# Fitting an antibody to a bacterial ferredoxin

The target is a bacterial protein with a 2Fe-2S ferredoxin-type domain, a fold that typically holds an iron-sulfur cluster for electron transfer. The binding site spans a loop rich in glycine and cysteine, along with neighboring loops and helices that mix acidic and hydrophobic side chains.

The target sequence: MPQVHWIMSNGDRVSDDVNDGTNLMDAAQMNGIPGVAGECGGCLSCATCHVYVDEAWLAACPPMDEVENAMLDIVIAPRQSGSRLSCQLIASAVLDGIVLHVPD

The starting binder, an antibody Fv: VH: EVQLVQSGAEVKKPGSSVKVSCKASGGSFSRYAVSWVRQAPGQGLEWMGGIVPILGITNYAQKFQGRVTITADESTSTAYMELSSLRSEDTAVYYCARPTDDPDDNIIWGQGTLVTVSS VL: NFMLTQPHSVSESPGKTVTISCTRSSGDINSPPGYWYQQRPGSAPTTVIYRFKERPSGVPDRFSGSIDSSSNSASLTISGLKTEDEADYYCQSNDYSKRLMVFGGGTKLTVL

Backbone model:
Amino acid sequence: MPQVHWIMSNGDRVSDDVNDGTNLMDAAQMNGIPGVAGECGGCLSCATCHVYVDEAWLAACPPMDEVENAMLDIVIAPRQSGSRLSCQLIASAVLDGIVLHVPD
Amino acid sequence: EVQLVQSGAEVKKPGSSVKVSCKASGGSFSRYAVSWVRQAPGQGLEWMGGIVPILGITNYAQKFQGRVTITADESTSTAYMELSSLRSEDTAVYYCARPTDDPDDNIIWGQGTLVTVSS
Amino acid sequence: NFMLTQPHSVSESPGKTVTISCTRSSGDINSPPGYWYQQRPGSAPTTVIYRFKERPSGVPDRFSGSIDSSSNSASLTISGLKTEDEADYYCQSNDYSKRLMVFGGGTKLTVL
């Protein structure tokens, strides 16, 4: 089970072991992570699952497609080089230990 | 609470097109994906496609690729679904659906639009 | 694409409990968790469960949802059955990678 770490804007840290195949937005919601909302219920929606992937983990993430890239332009928090939609990140051995910073 | 109101029933001939509207009121429109789902008589629910209005990004079920066009007008908070080259098998109730504005991950549905394709 | 399989029909007496299953063919049923819709004859669907476990405001607490990871399935449980519960019930999940909605085939609930 891959381990996932969330770092909140106040510095608080939450960690959990996540089943393979679980998307990291759902994992955040299961762990009560504030600011990773569930408005990603539609097949094309998800501007509210925005996270900053820690620099050490950027290369481990799959490349974003054109749809994710476009949606990152409408997120509420500022877009940064580490910005991803966490619904597009899937728990796997490659991401075991991933660190995600939750936008303010 | 957001509400979805669809255009009225239509009777169409084979080979023609239909355009169904879905107007949202009582909530935000532009950032929520609108899906179109149809239901033939006595059959289950079948997803046709969807749109994110502010981005204009669409995705269509492979079965309808090339026959369906989904659009949105942000100024009127209205989504549209147009189905071309109609056949008798396209006789169905067509629904729009989208997430609610609240933090509950709930889906709301329009009342449905009956499209009858007959010669 | 994955499929969601439901029993075609179920029936049970008023006051009893019924469970409707929804089995996902590939990938984890909980990734992402999905929805249950109720559709009464002649009406649009309405959501009775989201995230396979949560109840929207206004839905009676006799409706509940669960997930069974070992069978890769979700279940809708309706306790204290009433005749008004007679409807078609659909499960639905999103495929985030292909950005599409997947519906189960639907289950007709008859309350005898």
């Amino acid at each position: 089970m891959p381990q996932v770490h969330w770092i909140m804007s106040n510095g608080d840290r939450v960690s959990d072991d996540v089943n393979d195949g679980t998307n990291l937005m759902d994992a955040a919601q299961m762990n009560g992570i504030p600011g990773v909302a569930g408005e990603c219920g539609g097949c094309l929606s998800c501007a509210t699952c925005h996270v900053y992937v820690d620099e050490a983990w950027l290369a481990a993430c799959p490349p974003m497609d054109e749809v994710e890239n476009a949606m990152l332009d409408i997120v509420i928090a500022p877009r940064q080089s580490g910005s991803r939609l966490s619904c597009q990140l899937i728990a796997s051995a490659v991401l075991d230990g991933i660190v995600l910073h939750v936008p303010d | 609470e957001v509400q979805l109101v669809q255009s009225g029933a239509e009777v169409k001939k084979p080979g023609s097109s239909v355009k169904v509207s879905c107007k949202a009121s009582g909530g935000s429109f532009s950032r929520y994906a609108v899906s179109w789902v149809r239901q033939a008589p006595g059959q289950g629910l079948e997803w046709m496609g969807g749109i994110v209005p502010i981005l204009g990004i669409t995705n269509y079920a492979q079965k309808f690729q090339g026959r369906v066009t989904i659009t949105a007008d942000e100024s009127t908070s209205t989504a549209y679904m147009e189905l071309s080259s109609l056949r008798s098998e396209d006789t169905a109730v067509y629904y729009c659906a989208r997430p609610t504005d609240d933090p509950d991950d709930n889906i709301i549905w329009g009342q449905g639009t009956l499209v009858t394709v007959s010669s | 694409n994955f499929m969601l399989t439901q029993p075609h029909s179920v029936s049970e007496s008023p006051g009893k409990t019924v469970t409707i299953s929804c089995t996902r063919s590939s990938g984890d049923i909980n990734s992402p968790p999905g929805y249950w819709y109720q559709q009464r004859p002649g009406s649009a669907p309405t959501t009775v469960i989201y995230r396979f476990k949560e109840r929207p405001s206004g839905v009676p607490d006799r409706f509940s949802g669960s997930i069974d990871s070992s069978s890769n399935s979700a279940s809708l449980t309706i306790s204290g059955l009433k005749t008004e519960d007679e409807a078609d019930y659909y499960c639905q999940s999103n495929d985030y990678s292909k950005r599409l909605m997947v519906f189960g085939g639907g289950t007709k609930l008859t309350v005898l």

Residues are numbered sequentially along each chain, rather than by an antibody scheme. Every structure and binding effect here is computed, not measured. Each mutant is built on the running best, initially the starting design, and compared with it.

## The light-chain loops and their heavy-chain neighbors

Would a mutant with light-chain serine 31 to aspartate and arginine 99 to tyrosine beat the running best? Probably not; it is predicted to fall short. Light-chain Arg99 lies against target Cys43, Leu44 and Val67, forms a salt bridge with Asp65 and hydrogen-bonds to Gln88. Light-chain Ser31 only grazes target Thr22, Asn23 and Asp26. Losing a positive charge and adding a negative one may be costly on this acidic surface, but the mutant has no reliable modelled placement to confirm that.

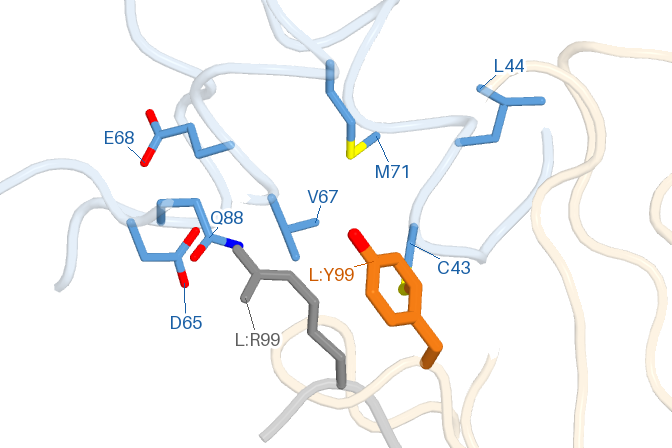
Light-chain arginine 99 to tyrosine, with the old side chain gray, the new one orange, and target residues including Asp65, Val67 and Gln88 blue. Dashes in these pictures mark polar contacts in a single prediction; the discussion ignores those that don't recur across predictions.

What's the verdict on heavy-chain isoleucine 57 to leucine, together with light-chain serine 31 to aspartate and arginine 99 to tyrosine? Unfavorable: weaker predicted binding. Heavy-chain Ile57 rests on target Val67. Leucine keeps that position hydrophobic but does not rescue the light-chain pair, and the new contacts are uncertain.

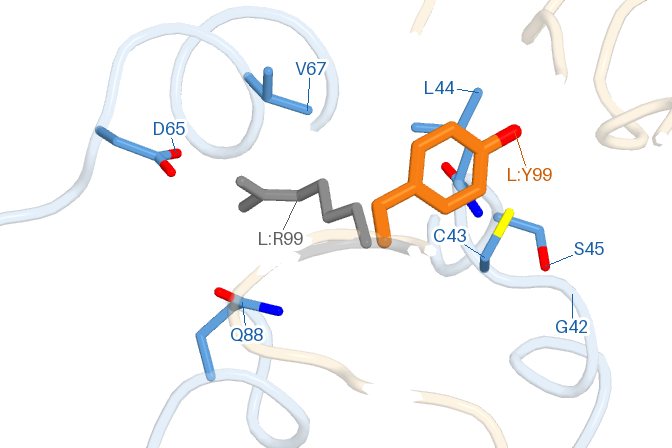
Light-chain arginine 99 to tyrosine, overlaid on the earlier design's pose near target Cys43, Asp65 and Gln88.

After heavy-chain valine 52 to alanine and isoleucine 57 to phenylalanine, plus light-chain asparagine 94 to glutamate, how well does the antibody bind? Less well, the prediction says. The original residues touch target Leu44, Val67 and Gly42, respectively. Alanine could leave a gap, phenylalanine could crowd the helix, and glutamate could bury a charge. Without a dependable structure, these remain guesses.

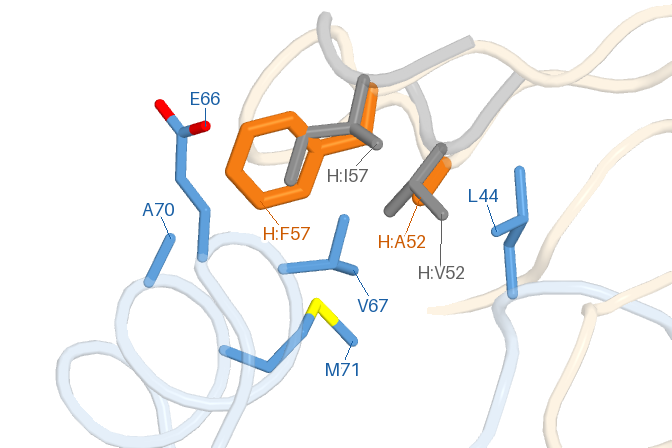
Heavy-chain isoleucine 57 to phenylalanine and valine 52 to alanine, beside target Leu44, Val67 and Met71.

Would heavy-chain arginine 31 to tyrosine and isoleucine 54 to leucine, with light-chain serine 31 to isoleucine, be a step backward? Yes, predicted binding worsens. Tyrosine cannot replace the salt bridge from heavy-chain Arg31 to target Glu39. The other mutations reshape a side chain that meets target Ile74 and put a greasy group near polar target Asn23 and Asp26. How this mutant sits is unresolved.

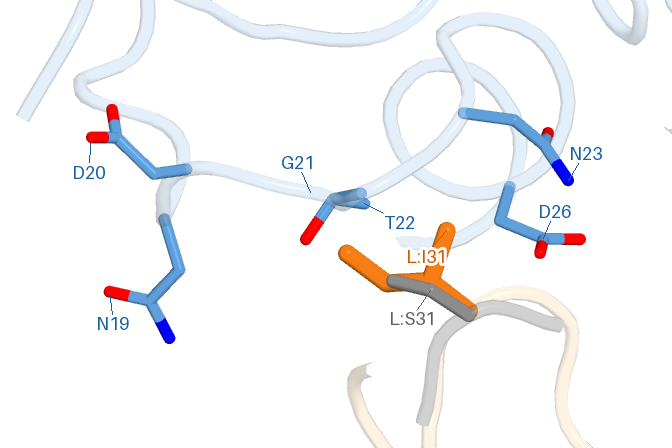
Light-chain serine 31 to isoleucine, superimposed on the earlier pose by target Thr22, Asn23 and Asp26.

If heavy-chain serine 28 to threonine accompanied light-chain serine 31 to aspartate and arginine 99 to tyrosine, would the result outdo the running best? Probably not; computed binding is weaker. Heavy-chain Ser28 has no lasting contact with the target, so an extra methyl group there plausibly cannot offset the other mutations. No clear binding arrangement emerges.

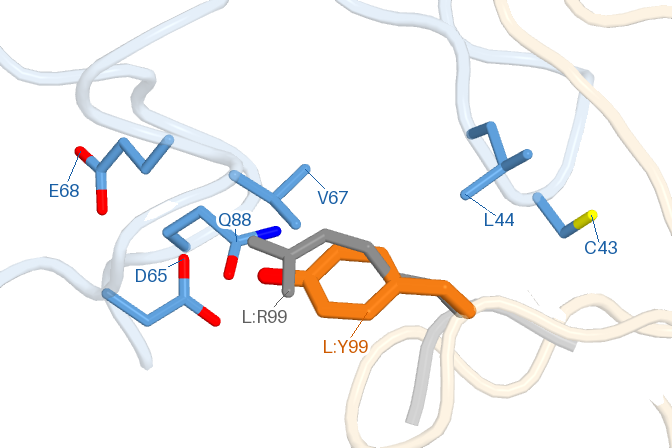
Light-chain arginine 99 to tyrosine, laid onto the earlier pose among target Leu44, Asp65 and Val67.

What's the verdict on light-chain serine 31 to aspartate and leucine 100 to alanine? Unfavorable: binding is expected to weaken. Light-chain Leu100 only brushes target Cys43, and neither replacement can be placed reliably. Light-chain Arg99 is intact here, so its loss cannot account for every setback involving the aspartate.

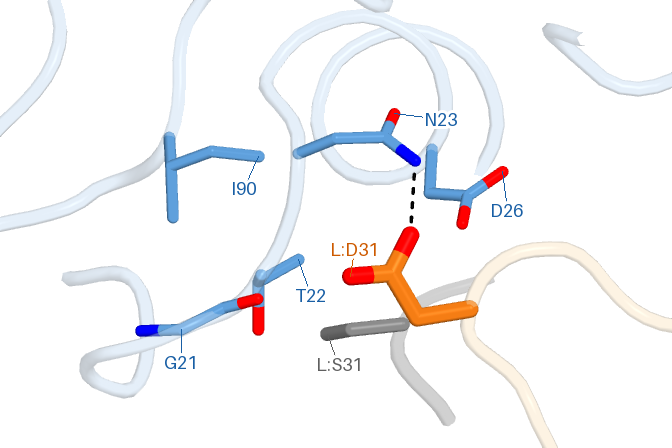
Light-chain serine 31 to aspartate, near target Thr22, Asn23 and Asp26.

With light-chain aspartate 28 to valine, serine 31 to asparagine and arginine 99 to asparagine, how does the binder fare? Worse than before, by prediction. Light-chain Asp28 makes no consistent target contact. At position 99, short, neutral asparagine cannot form the salt bridge to target Asp65, a possible cause that the uncertain structure cannot confirm. The starting design is still the running best.

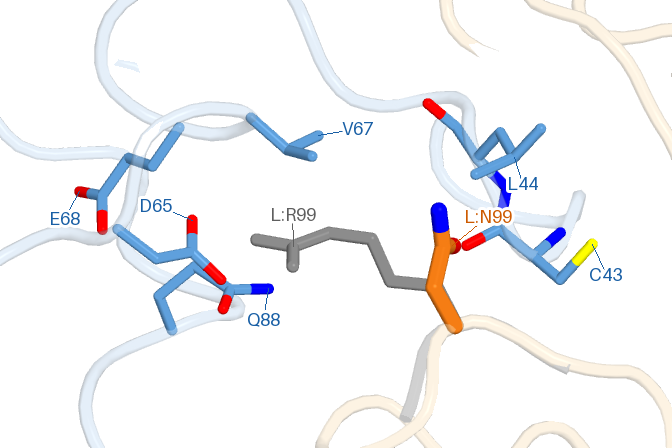
Light-chain arginine 99 to asparagine, overlaid on the earlier pose beside target Asp65, Val67 and Gln88.

Would light-chain isoleucine 29 to glycine, serine 31 to aspartate and arginine 99 to tyrosine be a step backward? No, a large step forward in predicted binding, and all three mutations carry into the new running best.

Light-chain Asp31 now presses against target Thr22 and Asp26 and hydrogen-bonds to both the backbone and side chain of Asn23, despite the like charge on Asp26. Its neighbor, light-chain Asn30, gains hydrogen bonds to the backbone of target Asp20 and Gly21. Light-chain Tyr99 covers target Cys43, Leu44 and Val67 while hydrogen-bonding to Asp65 and Gln88. Heavy-chain Ile57 shifts from target Val67 to Leu44.

The aspartate and tyrosine lose on their own, so glycine makes the difference in this combination. Yet light-chain Gly29 merely skims target Gly21, where isoleucine has no steady contact. Glycine permits backbone shapes that isoleucine resists, and it may let the loop settle where its neighbors can form hydrogen bonds.

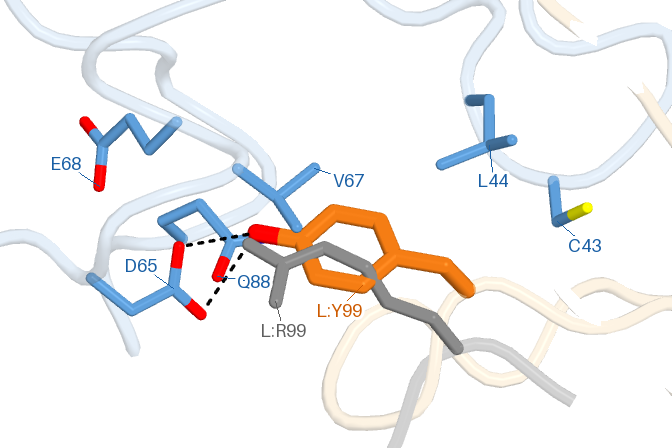
Light-chain arginine 99 to tyrosine, with target Cys43, Leu44, Asp65, Val67 and Gln88.

## Around the cysteine-rich loop

Would heavy-chain isoleucine 107 to tyrosine, with light-chain tyrosine 35 to leucine and tyrosine 96 to asparagine, beat the running best? Probably not; they are predicted to be even, so nothing is kept. Light-chain Tyr96 spreads across target Asn23, Met25, Cys40, Cys46 and Cys87. Asparagine retains only Cys87 and a backbone hydrogen bond to target Gln88. Heavy-chain Tyr107 trades packing on target Gly41 for glancing contacts, and light-chain Leu35 loses an already faint touch. The thinner contacts do not explain the tie.

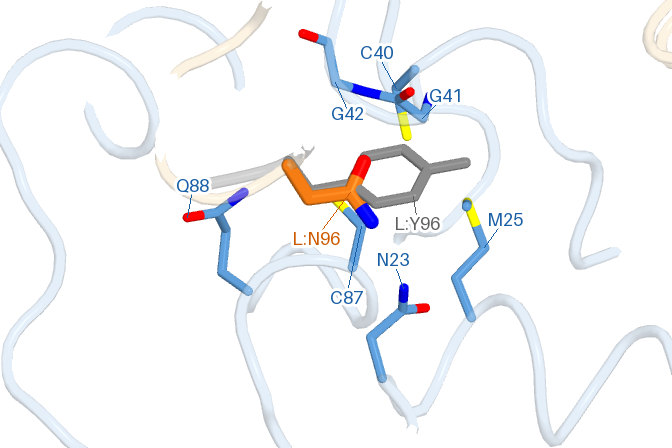
Light-chain tyrosine 96 to asparagine, among target Met25, Cys40, Cys87 and Gln88.

What's the verdict on heavy-chain arginine 31 to isoleucine and light-chain phenylalanine 52 to serine? Unfavorable: weaker modelled binding. The isoleucine reaches target Ile74 but gives up the Glu39 salt bridge and contact with Ile76. Serine loses the phenylalanine ring's contacts with target Asp26 and Met30, and light-chain Asp31 loses part of its hold on target Thr22 and Asn23. Either mutation could be responsible.

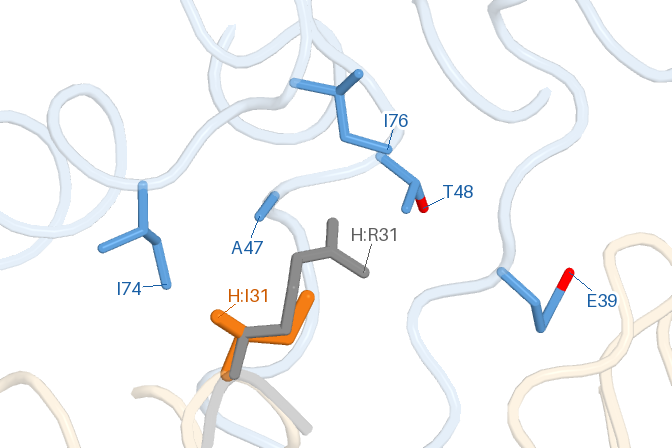
Heavy-chain arginine 31 to isoleucine, near target Glu39, Ile74 and Ile76.

After heavy-chain isoleucine 57 to valine and light-chain asparagine 94 to leucine, how well does it bind? Less well, according to the prediction. The smaller valine touches target Val67 instead of Leu44. Light-chain Asn94 hydrogen-bonds to the backbone of target Cys40, whereas leucine leans on Cys43. Hydrophobic contact may be poor compensation for leaving a backbone group without its partner, though the valine could share the blame.

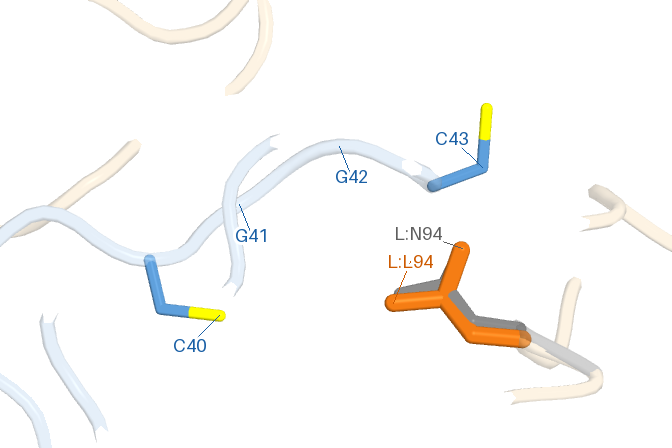
Light-chain asparagine 94 to leucine, along target Cys40, Gly41, Gly42 and Cys43.

## The hydrophobic helix face

Would heavy-chain isoleucine 57 to leucine and isoleucine 107 to leucine set the binder back? No, predicted binding improves, and both join the running best. Heavy-chain Leu57 spans target Leu44 and Val67, where isoleucine and valine each reach just one. Leucine branches farther from the backbone, which may suit that gap. Heavy-chain Leu107 eases off target Gly41, only brushing it and Glu39. The contacts point toward position 57, but the two mutations are not separated here.

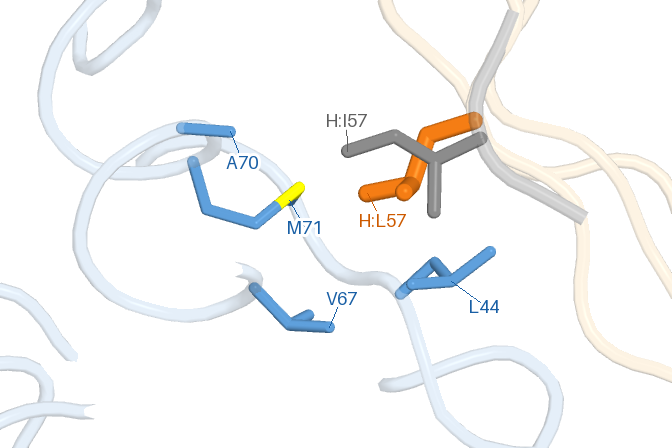
Heavy-chain isoleucine 57 to leucine, beside target Leu44, Val67, Ala70 and Met71.

Would a mutant with heavy-chain leucine 55 to glutamate and light-chain tyrosine 96 to aspartate overtake the running best? No, it is predicted to fall far short. Heavy-chain Leu55 covers target Ala70, Met71 and Ile74, and glutamate keeps only Ile74. Light-chain Asp96 gains a hydrogen bond to target Asn23, but loses Met25 and sits near negatively charged Asp26. Neutral asparagine at position 96 is tolerated in an earlier mutant, so added charge and lost helix packing seem likelier causes than the missing ring alone.

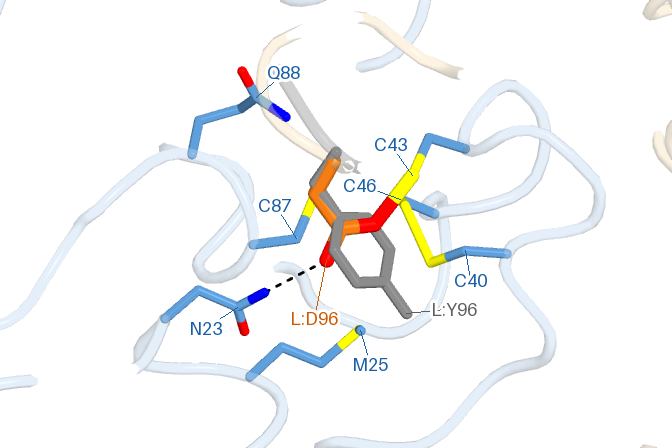
Light-chain tyrosine 96 to aspartate, with target Asn23, Met25, Cys87 and Gln88.

What's the verdict on heavy-chain arginine 31 to tryptophan and alanine 33 to leucine? Unfavorable: computed binding drops. In this running best, heavy-chain Arg31 only skims the target, and tryptophan adds packing against target Ile74. Heavy-chain Leu33 keeps alanine's contact with target Leu44 and adds a backbone hydrogen bond to Ser45. However, heavy-chain Leu57 loses target Leu44, suggesting that the extra bulk disturbs an existing fit.

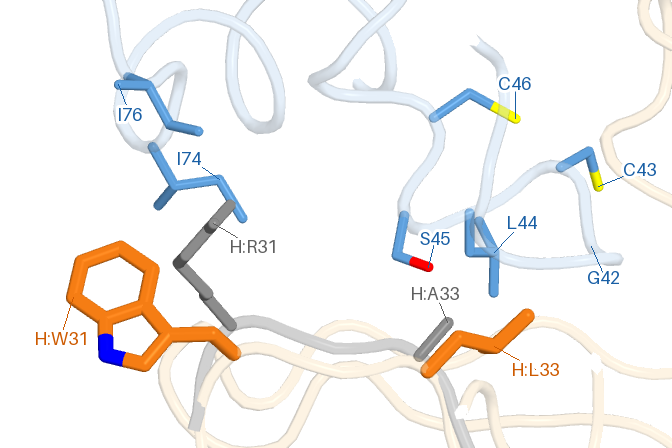
Heavy-chain arginine 31 to tryptophan and alanine 33 to leucine, near target Leu44, Ser45 and Ile74.

## The light chain's polar contacts

After light-chain aspartate 31 to histidine and phenylalanine 52 to tyrosine, how well does the antibody bind? It is expected to bind less well. Both new side chains hydrogen-bond to target Asp26, and the like-charge pairing disappears. But histidine gives up aspartate's hydrogen bonds to target Asn23 and its packing on Thr22. That close polar fit may be worth more than relief from repulsion.

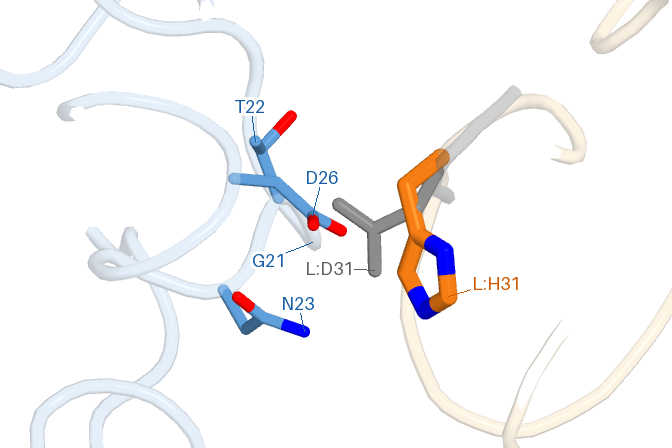
Light-chain aspartate 31 to histidine, beside target Gly21, Thr22, Asn23 and Asp26.

Would heavy-chain valine 52 to isoleucine and asparagine 106 to threonine, with light-chain tyrosine 99 to arginine, be a step backward? No, the prediction is more like standing still, and the running best stays. Heavy-chain Ile52 keeps target Leu44 and adds Met71, while heavy-chain position 106 remains marginal. Light-chain Arg99 restores the salt bridge to target Asp65 and keeps Cys43, Val67 and Gln88. Arginine and tyrosine both offer a packing surface with a polar tip, which may let either serve.

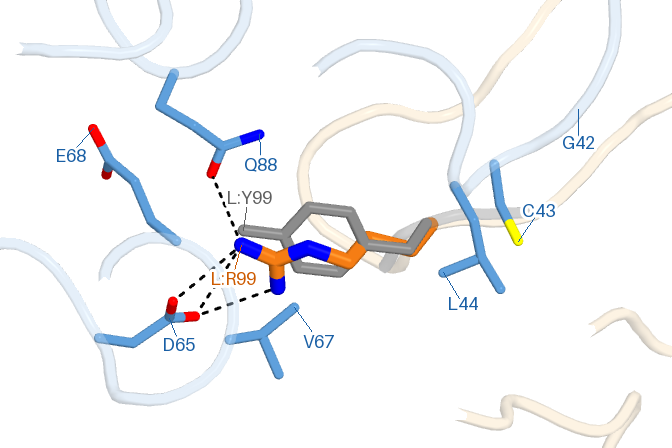
Light-chain tyrosine 99 to arginine, among target Cys43, Asp65, Val67 and Gln88.

If heavy-chain valine 52 to isoleucine came with light-chain asparagine 94 to arginine, would it beat the running best? Probably not; modelled binding weakens. The isoleucine again reaches target Met71. Arginine presses on target Gly42 and Cys43, where asparagine only grazes the loop. Meanwhile, heavy-chain Leu57 loses target Leu44 and light-chain Arg51 loses packing on target Ala37. Since the isoleucine also appears in a tied mutant, crowding by arginine is the likelier cause.

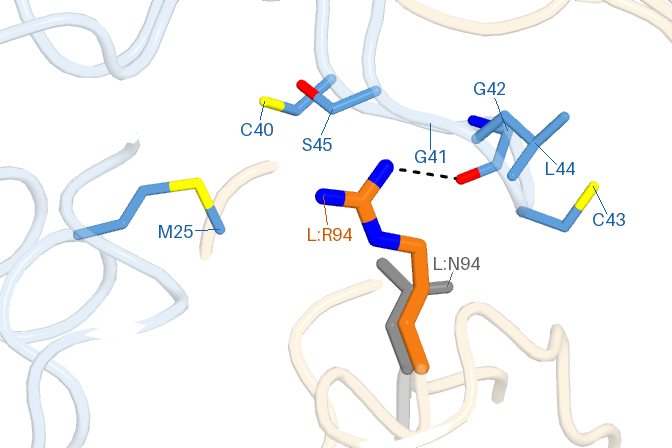
Light-chain asparagine 94 to arginine, near target Cys40, Gly42, Cys43 and Leu44.

## The whole interface

The best design overall carries light-chain isoleucine 29 to glycine, serine 31 to aspartate and arginine 99 to tyrosine, plus heavy-chain isoleucine 57 to leucine and isoleucine 107 to leucine. It is predicted to bind far better than the start, with moderate confidence in the modelled interface.

Its sequence: VH: EVQLVQSGAEVKKPGSSVKVSCKASGGSFSRYAVSWVRQAPGQGLEWMGGIVPILGLTNYAQKFQGRVTITADESTSTAYMELSSLRSEDTAVYYCARPTDDPDDNLIWGQGTLVTVSS VL: NFMLTQPHSVSESPGKTVTISCTRSSGDGNDPPGYWYQQRPGSAPTTVIYRFKERPSGVPDRFSGSIDSSSNSASLTISGLKTEDEADYYCQSNDYSKYLMVFGGGTKLTVL

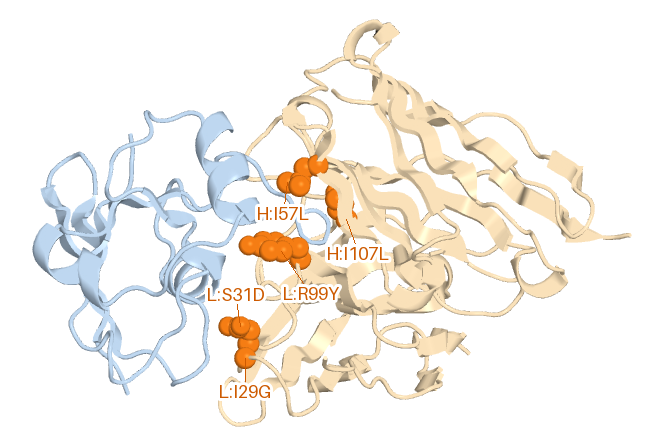
The final complex, with the target pale blue, the binder pale orange and the side chains that differ from the start as orange spheres.

On the light chain, the predictions favor glycine at 29 together with aspartate at 31, an arrangement in which Asn30 and Asp31 hydrogen-bond along target Asp20, Gly21 and Asn23. Light-chain position 99 suits tyrosine, or apparently arginine, to lie on target Cys43 and Val67 while reaching Asp65 and Gln88. Light-chain Phe52 and Tyr96 supply aromatic packing around target Met30 and Met25, although the ring at 96 may be dispensable.

On the heavy chain, they favor medium-sized hydrophobic side chains: Val52 against target Leu44, Leu57 bridging target Leu44 and Val67, and the binder's Ile54 and Leu55 along the helix bearing target Ile74.

The warnings are less certain, because they come from combined mutations. The predictions disfavor acids at heavy-chain 55 and light-chain 96, hydrophobic replacements for heavy-chain Arg31, extra bulk at heavy-chain 33, and anything tried in place of light-chain Asn94. They also disfavor introducing light-chain Asp31 without the glycine that appears to position it.